Engineer: The target is a DUF7768 domain-containing protein from Bacillota, possibly just one domain of it.

Target sequence: MSGRHLKKRRKESRCPQDIHRAECFVGVSFWKNAGQRKPVRPGKEMVVLEQALAYVCCSAEEGKTKVQRYCRKIYELGYVPICPQYSFSPFLDDGDAEDMQAMRRMSHQILRRCRMVVVCGKETTGTMNTEISMADRLHIICTTLDGLSKIKENE

Starting minibinder: PPPSAEELVRRAAREQARLERQADPEALRSPKYREALDELARKLERLRERMGGASSEALLEFINTQFSLQILRQAVAEANQ

Predicted starting complex, target first:
């Protein structure tokens, strides 16, 4: 039962967004496998399963140390953490409106490619609310660090 | 007075936690259990419209609750394939 769920060919051509909320997710087997690396073929070079990209959604006011800590935790849970504001801020001028528009555009481009959005920290800002709303519209899973940690404990 | 969005989120979180505690193999195959999850999902969907004015704490609890419920609903779907 677990790990045998290979039904990815959901007939999405006929599924309005409101009918099957559970079917907006990739199956639970993806979640179980995304956080783990397992050899799949004995006697051959191991095939490493691609780990899910996790968009780190946090306040721009978070210090670098906290962002690194969030990313470290997400990595330890078996995901690939991506925090665009942390990655882009060293070369973009936060006082330049065009740079900030580019930051938002590039961040949203990355978010669309992530399997999930992980909300970190205790505060939600307007920018974070925009990212959370975007994930909802795109049917990208949205969770918190606590929620993500809970899945690992239940395995 | 009418419950705030914060109180409604707390109630939803408690209901989700209760359903999670009841999630054994027999429950996951039960139509009544699936109906309860679906009802909670509809409540959360309606509550989402009120999250724009809610506190950070309430929004985080809402996100956590919705995610946990989605995991349970997926477990039900897999158990019934």
């Amino acid at each position: 039962m677990s790990g045998r769920h290979l039904k990815k060919r959901r007939k999405e051509s006929r599924c309005p967004q409101d009918i099957h909320r559970a079917e907006c997710f990739v199956g639970v087997s993806f979640w179980k496998n995304a956080g783990q690396r397992k050899p799949v073929r004995p006697g051959k070079e191991m095939v490493v399963l691609e780990q899910a990209l996790a968009y780190v959604c946090c306040s721009a006011e978070e210090g670098k140390t906290k962002v690194q800590r969030y990313c470290r935790k997400i990595y330890e849970l078996g995901y690939v953490p991506i925090c665009p504001q942390y990655s882009f801020s060293p070369f973009l001028d936060d006082g330049d409106a065009e740079d900030m528009q580019a930051m938002r555009r590039m961040s949203h481009q990355i978010l669309r490619r992530c399997r999930m959005v992980v909300v970190c920290g205790k505060e939600t800002t307007g920018t974070m609310n925009t990212e959370i709303s975007m994930a909802d519209r795109l049917h990208i899973i949205c969770t918190t660090l606590d929620g993500l940690s809970k899945i690992k404990e239940n395995e | 007075p009418p419950p705030s969005a914060e109180e409604l989120v707390r109630r939803a979180a408690r209901e989700q936690a209760r359903l999670e505690r009841q999630a054994d193999p027999e429950a996951l195959r039960s139509p009544k259990y699936r109906e309860a999850l679906d009802e909670l999902a509809r409540k959360l969907e309606r509550l989402r419209e009120r999250m724009g004015g809610a506190s950070s704490e309430a929004l985080l609890e809402f996100i956590n609750t919705q995610f946990s419920l989605q995991i349970l609903r997926q477990a039900v779907a897999e158990a019934n394939q």

Analyst: Nothing here is measured: all structures and effects on binding are a model's predictions.

Engineer: What happens with K32A, N64E and Q66R in the binder?

Analyst: They rank far lower, so the starting sequence remains the working design. E64 keeps asparagine's hydrogen bond to target T144 and pairs with K150, but nears the like-charged D146. R66 gains a salt bridge to target D136 while binder R48 loses its own, and the binder shifts. Position 32 makes no steady contact either way, so the cause is unclear.

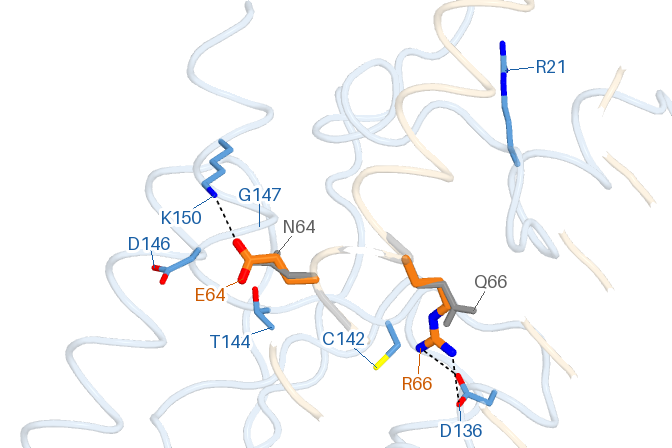
N64E and Q66R near target T144, D146, K150 and D136, with old side chains gray, new ones orange and target residues blue. These views use one predicted model apiece and draw its polar contacts as dashes; some don't hold up in repeat predictions, and the text doesn't count them.

Engineer: How about E20Q, Q70Y and E78S?

Analyst: The set is predicted to be harmless but no better, and is not kept. Y70 reaches target I141, while Q20 gives up the salt bridge to target K150 and S78 leaves V28. Either these contacts matter little or the changes cancel.

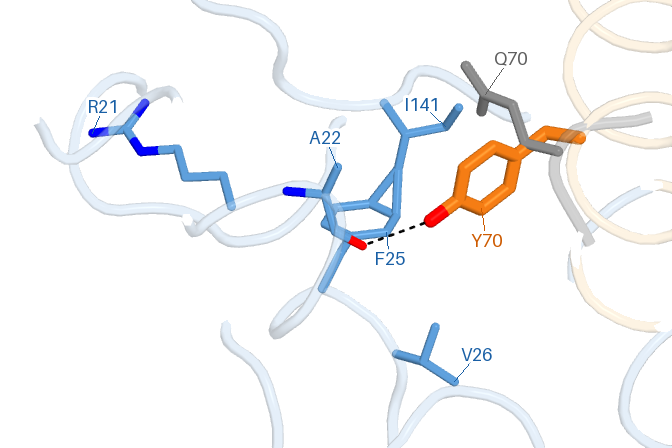
Q70Y with target I141, F25 and V26.

Engineer: And E45K, F67R and E78D?

Analyst: They come out far behind in the prediction. Binder F67 lies against target I141, T143, G147 and I151; arginine retains only I141 and T143, and its charge probably suits this largely nonpolar patch poorly. D78 also loses target V28, while position 45 stays off the interface.

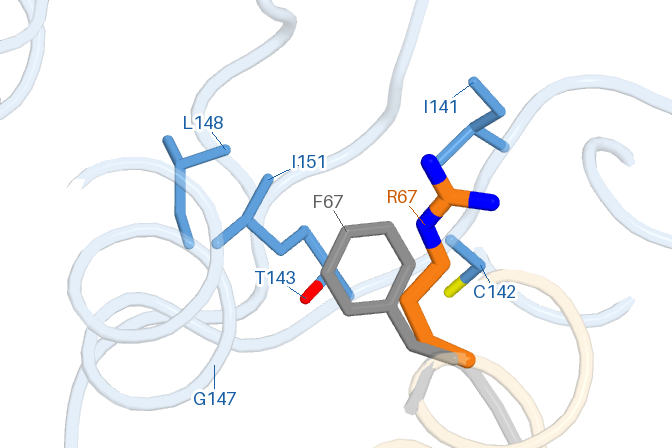
F67R with target I141, T143, G147 and I151.

Engineer: What do N64E, S68I and I71V do?

Analyst: They rank higher, and all enter the working design. Where serine only grazed target K150, I68 rests against G147 and I151. With the binder repositioned, V71 keeps target I151 and adds F25 and W31. E64 still hydrogen-bonds to target T144, close to D146. Broader hydrophobic contact plausibly explains the gain, though no mutation is isolated.

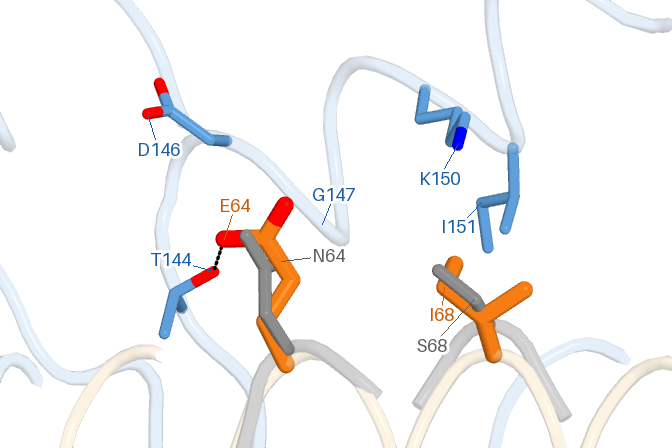
N64E and S68I with target T144, D146, G147 and I151.

Engineer: On that background, what about D24S, Q66R and A77R?

Analyst: These are predicted to be helpful and join the working design. R66 replaces an uninvolved glutamine and takes over the salt bridge to target D136 from binder R48. Positions 24 and 77 make no steady contact, so the contacts alone don't explain the gain. E64 and R66 also appeared together in the first round, suggesting that their companions matter.

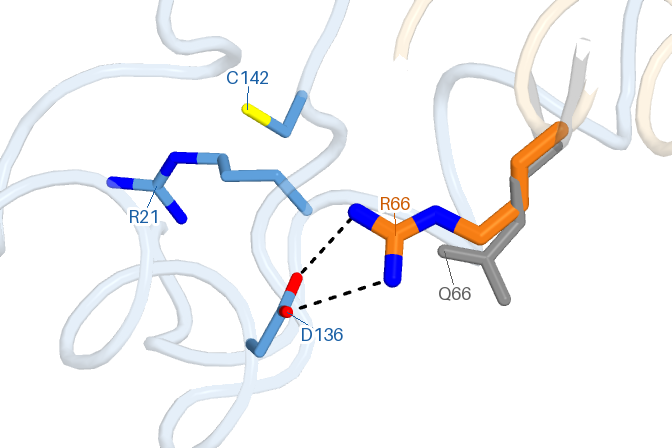
Q66R with target D136, R21 and C142.

Engineer: Suppose the binder takes S56Y, R66Y and L72Y.

Analyst: It ranks far lower, and the model cannot place it reliably. S56 had nestled against target E123 and T124, hydrogen-bonding to T124 and its backbone; tyrosine may be too large there. Y66 also removes the charge that paired with target D136. L72 had no steady contact.

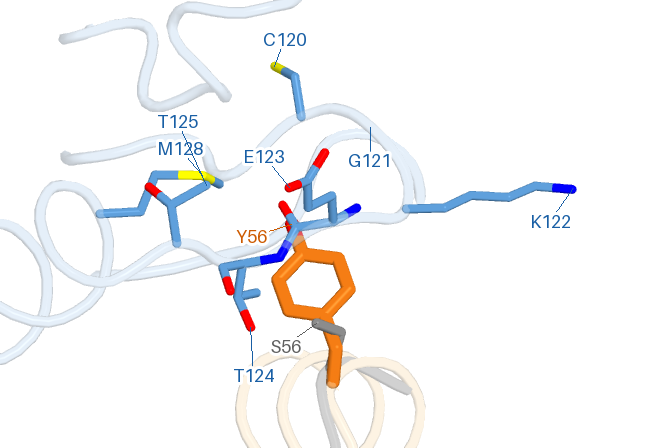
S56Y overlaid on the earlier pose, with target K122, E123 and T124.

Engineer: Where do Q16Y, L60W and A75T land?

Analyst: Far behind in the prediction. L60 fits against target V119, K122 and T124. Tryptophan spreads to C120, G121 and T144 but loses T124, so its bulk may displace the helix. Target K150 switches from binder E20 to E64. T75 only brushes the target, and Y16 stays clear.

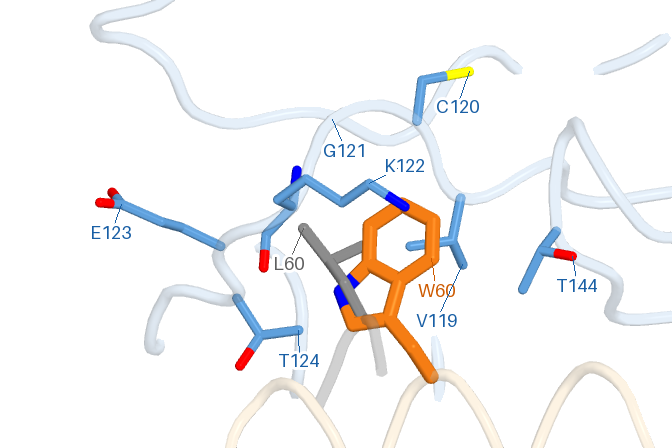
L60W with target V119, G121, K122, T124 and T144.

Engineer: What about R48W, I63R and F67E?

Analyst: They are predicted to be very harmful, leaving no dependable placement. I63 had covered target I132, C142, T143 and T144, with F67 on the adjoining hydrophobic patch. Burying charges there would be costly, a likelier cause than replacing R48, which only skimmed target D136.

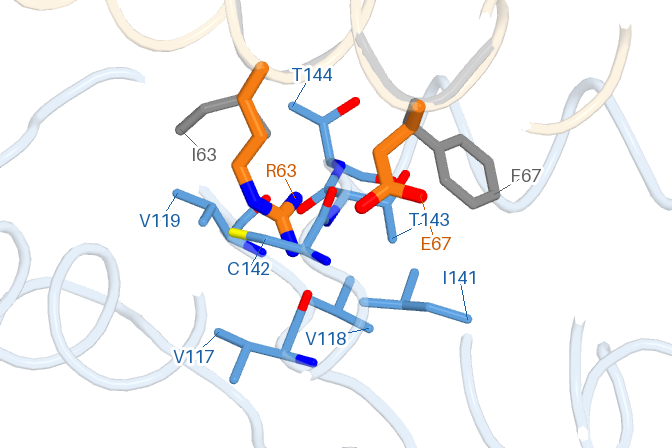
I63R and F67E overlaid on the earlier pose, with target I141, C142, T143 and T144.

Engineer: And S56W, I63L and E64L?

Analyst: This variant ranks far lower, with its position unresolved. Tryptophan lacks the small hydroxyl side chain that suits target T124, L64 cannot make glutamate's hydrogen bond to T144, and L63 changes the branching against C142. Any could contribute, although both large aromatics at 56 accompany this result.

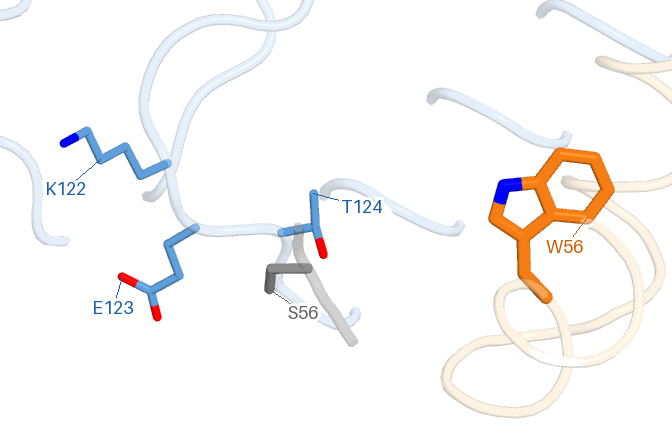
S56W overlaid on the earlier pose, with target K122, E123 and T124.

Engineer: How do Q16M, F67Y and Q74N fare?

Analyst: They come out level in the prediction, so the working design stands. Y67 meets the same target residues as phenylalanine: I141, T143, G147, L148 and I151. The ring seems to be what counts. N74 loses only a faint touch on target G27 and V28, and M16 makes no steady contact.

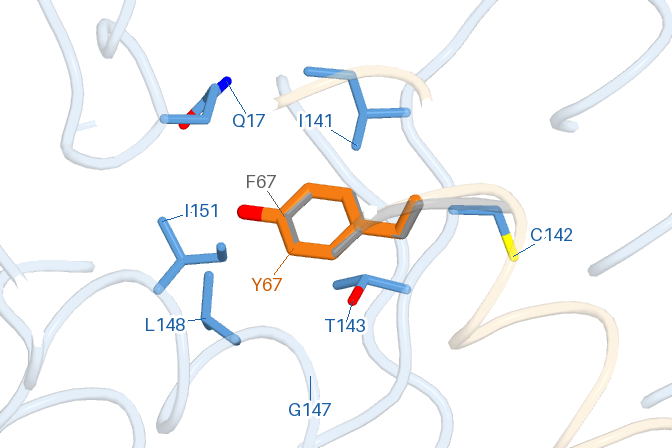
F67Y with target I141, T143, L148 and I151, the old binder overlaid on the new pose.

Engineer: What comes of E20H, V71F and E78W?

Analyst: They rank about the same and are not adopted. H20 trades its salt bridge for contact with target K150 and a hydrogen bond to N154, while binder E64 pairs with K150. F71 keeps target I151 and swaps W31 for F25. W78, replacing a glancing glutamate, reaches target F25 and A34 without evident net benefit.

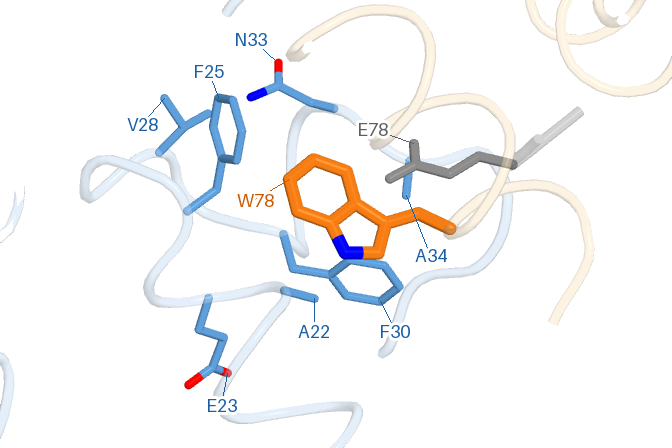
E78W with target F25, V28, F30 and A34.

Engineer: And G52P, F67Y and I68L?

Analyst: Together they are predicted to be strongly harmful. Y67 preserves its contacts and was tolerated before, which points toward the others. L68 moves from target G147 to K150 and I151, and binder E20 loses its salt bridge. Position 52 is off the interface, but rigid proline could distort the binder's third helix.

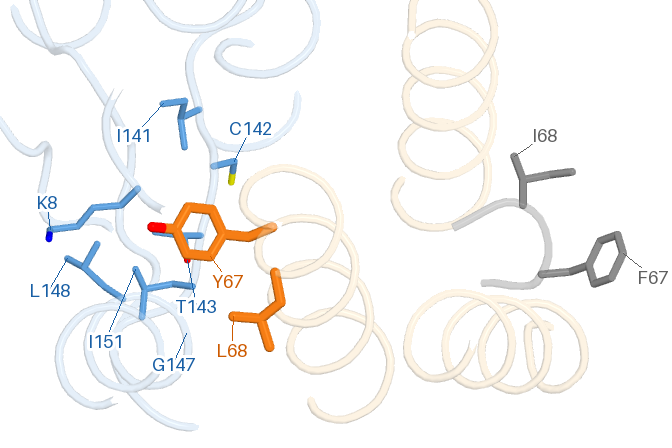
F67Y and I68L with target I141, G147 and I151, the old binder overlaid on the new pose.

Engineer: What happens with E64Q, R66Y and F67S?

Analyst: They rank far lower, and the binder settles somewhere else. Q64 meets target P81, Y66 meets L49, and S67 grazes L53, V80 and I82. Losing both the aromatic ring and the salt bridge to target D136 probably leaves too little to hold the original site.

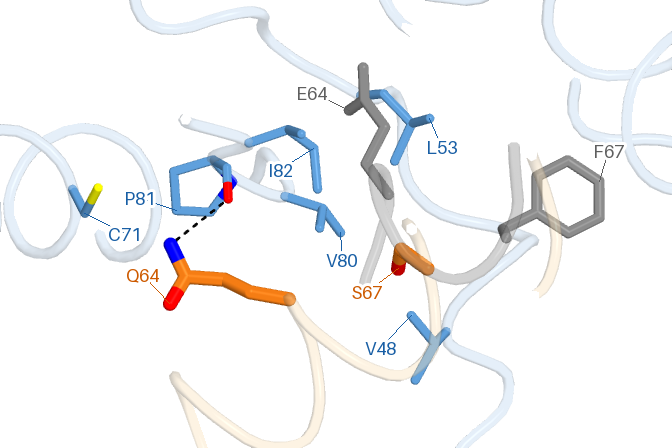
F67S and E64Q with target L53, V80, P81 and I82, the old binder overlaid on the new pose.

Engineer: How about E64R, V71W and Q74M?

Analyst: They are predicted to be harmless, without earning a place. R64 stays against target T144 and G147, losing the hydrogen bond but also the like-charge pairing with D146, which may balance out. W71 adds target N154 to W31 and I151, M74 reaches G27 and W31, and binder E78 pairs with target K32.

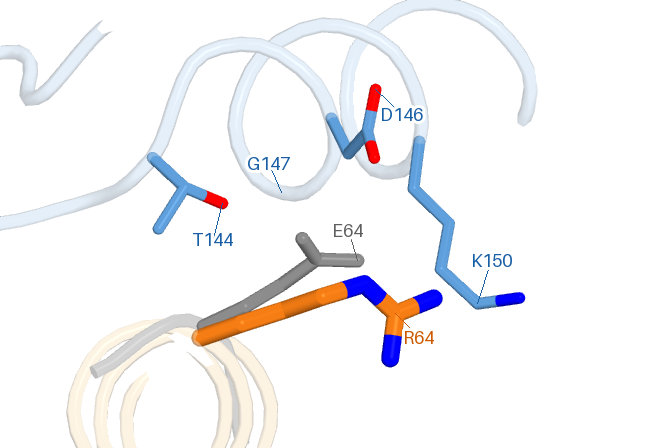
E64R with target T144, D146, G147 and K150.

Engineer: And A23F, L60S and E64N?

Analyst: These come out well behind in the prediction. S60 loses leucine's contacts with target V119 and K122, only brushing T124 and T144. N64 still hydrogen-bonds to target T144, and F23 gains W31 and A34. The missing hydrophobic bulk at 60 is the likeliest cause.

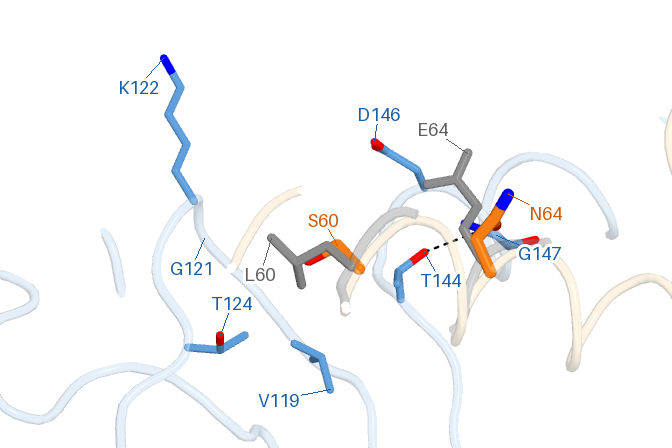
E64N and L60S with target V119, K122, T124 and T144.

Engineer: What do L59R, E64D and I68S give?

Analyst: The variant ranks lower. R59 keeps target T124 and adds N129. The shorter D64 retains the hydrogen bond to target T144 but no longer lies against D146 or G147, and S68 loses G147 too. Thinner coverage of that target helix may be the cost.

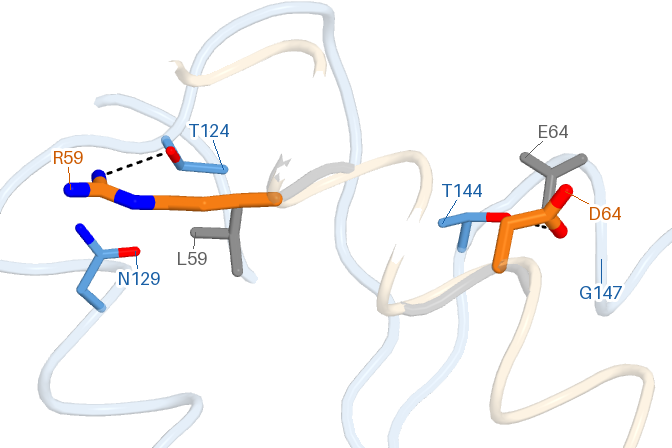
E64D and L59R with target T124, N129, T144 and G147, the old binder overlaid on the new pose.

Engineer: What about S56G, L60E and F67D?

Analyst: They are predicted to be severely harmful, and no trustworthy arrangement emerges. Glycine removes the hydroxyl beside target T124, while acids replace the hydrophobic side chains facing V119 and I141. Each change plausibly weakens an anchor.

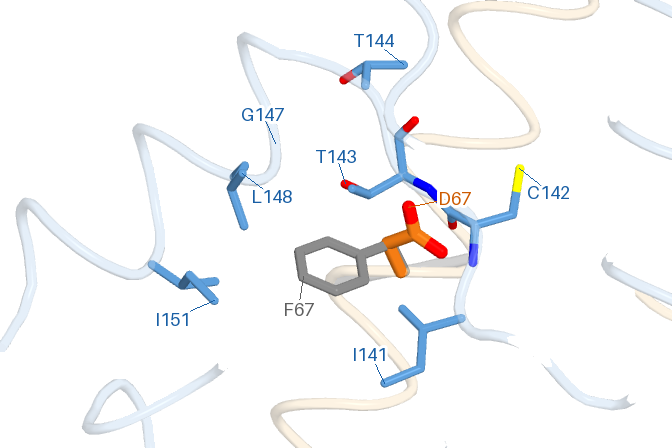
F67D overlaid on the earlier pose, with target I141, T143, L148 and I151.

Engineer: And A27Q, R48Q and L59R?

Analyst: They rank level with the working design, which stays. Where leucine simply touched target T124, R59 hydrogen-bonds to T124 and N129. Q48 skims target D136 as arginine did, and Q27 stays clear. R59 is tolerated here, suggesting the earlier drop with it came from D64 or S68.

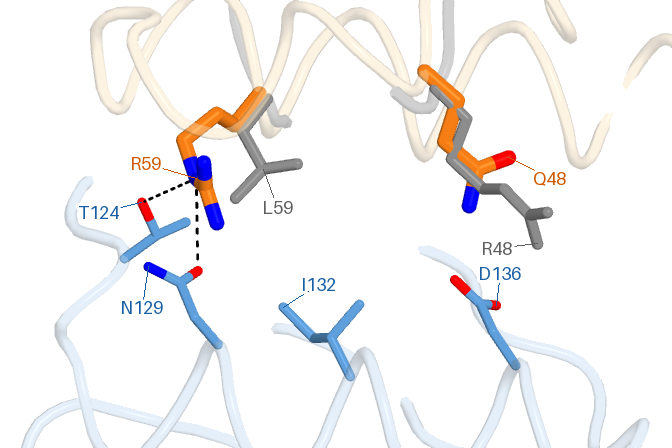
L59R and R48Q with target T124, N129 and D136.

Engineer: How do E20W, L59M and E78R compare?

Analyst: They come out even in the prediction and are not kept. W20 exchanges the salt bridge for nonpolar contact with target K150, I151 and N154. M59 touches target T124 as leucine did, and R78 loses only fleeting contacts. These positions look permissive.

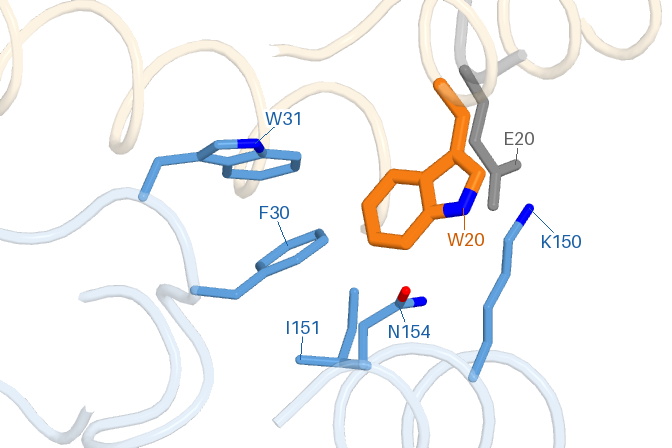
E20W with target K150, I151 and N154.

Engineer: Which design is best overall?

Analyst: The one carrying D24S, N64E, Q66R, S68I, I71V and A77R. It ranks far higher than the start, with a confidently predicted interface.

Final sequence: PPPSAEELVRRAAREQARLERQASPEALRSPKYREALDELARKLERLRERMGGASSEALLEFIETRFILQVLRQAVREANQ

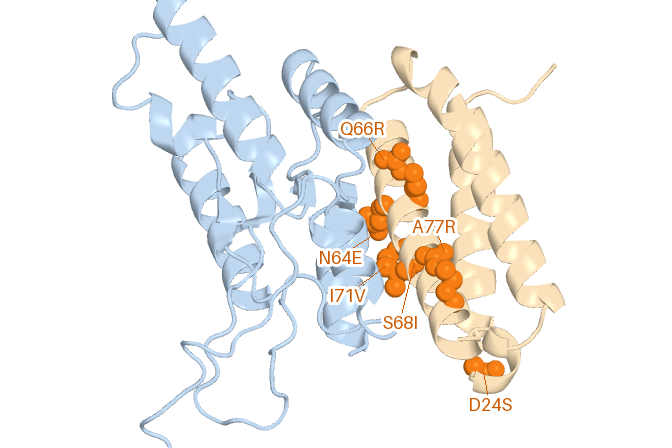
The final complex, with the target pale blue, the binder pale orange and side chains changed from the start as orange spheres.

Engineer: What does this target want from a binder?

Analyst: The predictions favor a hydrophobic stripe along the binder's fourth helix: medium-sized L60 against target V119, I63 against I132 and C142, and phenylalanine or tyrosine at 67 over I141 through I151. I68 and a hydrophobic residue at 71 extend it to target G147, I151 and W31.

Around that stripe they favor small S56 hydrogen-bonding to target T124, a long polar side chain at 64 beside T144, and R66 paired with D136. Binder positions 20, 59, 74 and 78 accept variety, and extra contacts there bring no clear gain.

Because mutations came in groups, the warnings are inferences: avoid large aromatics at 56 or 60, charges at 60, 63 or 67, serine at 60 or 67, and proline at 52.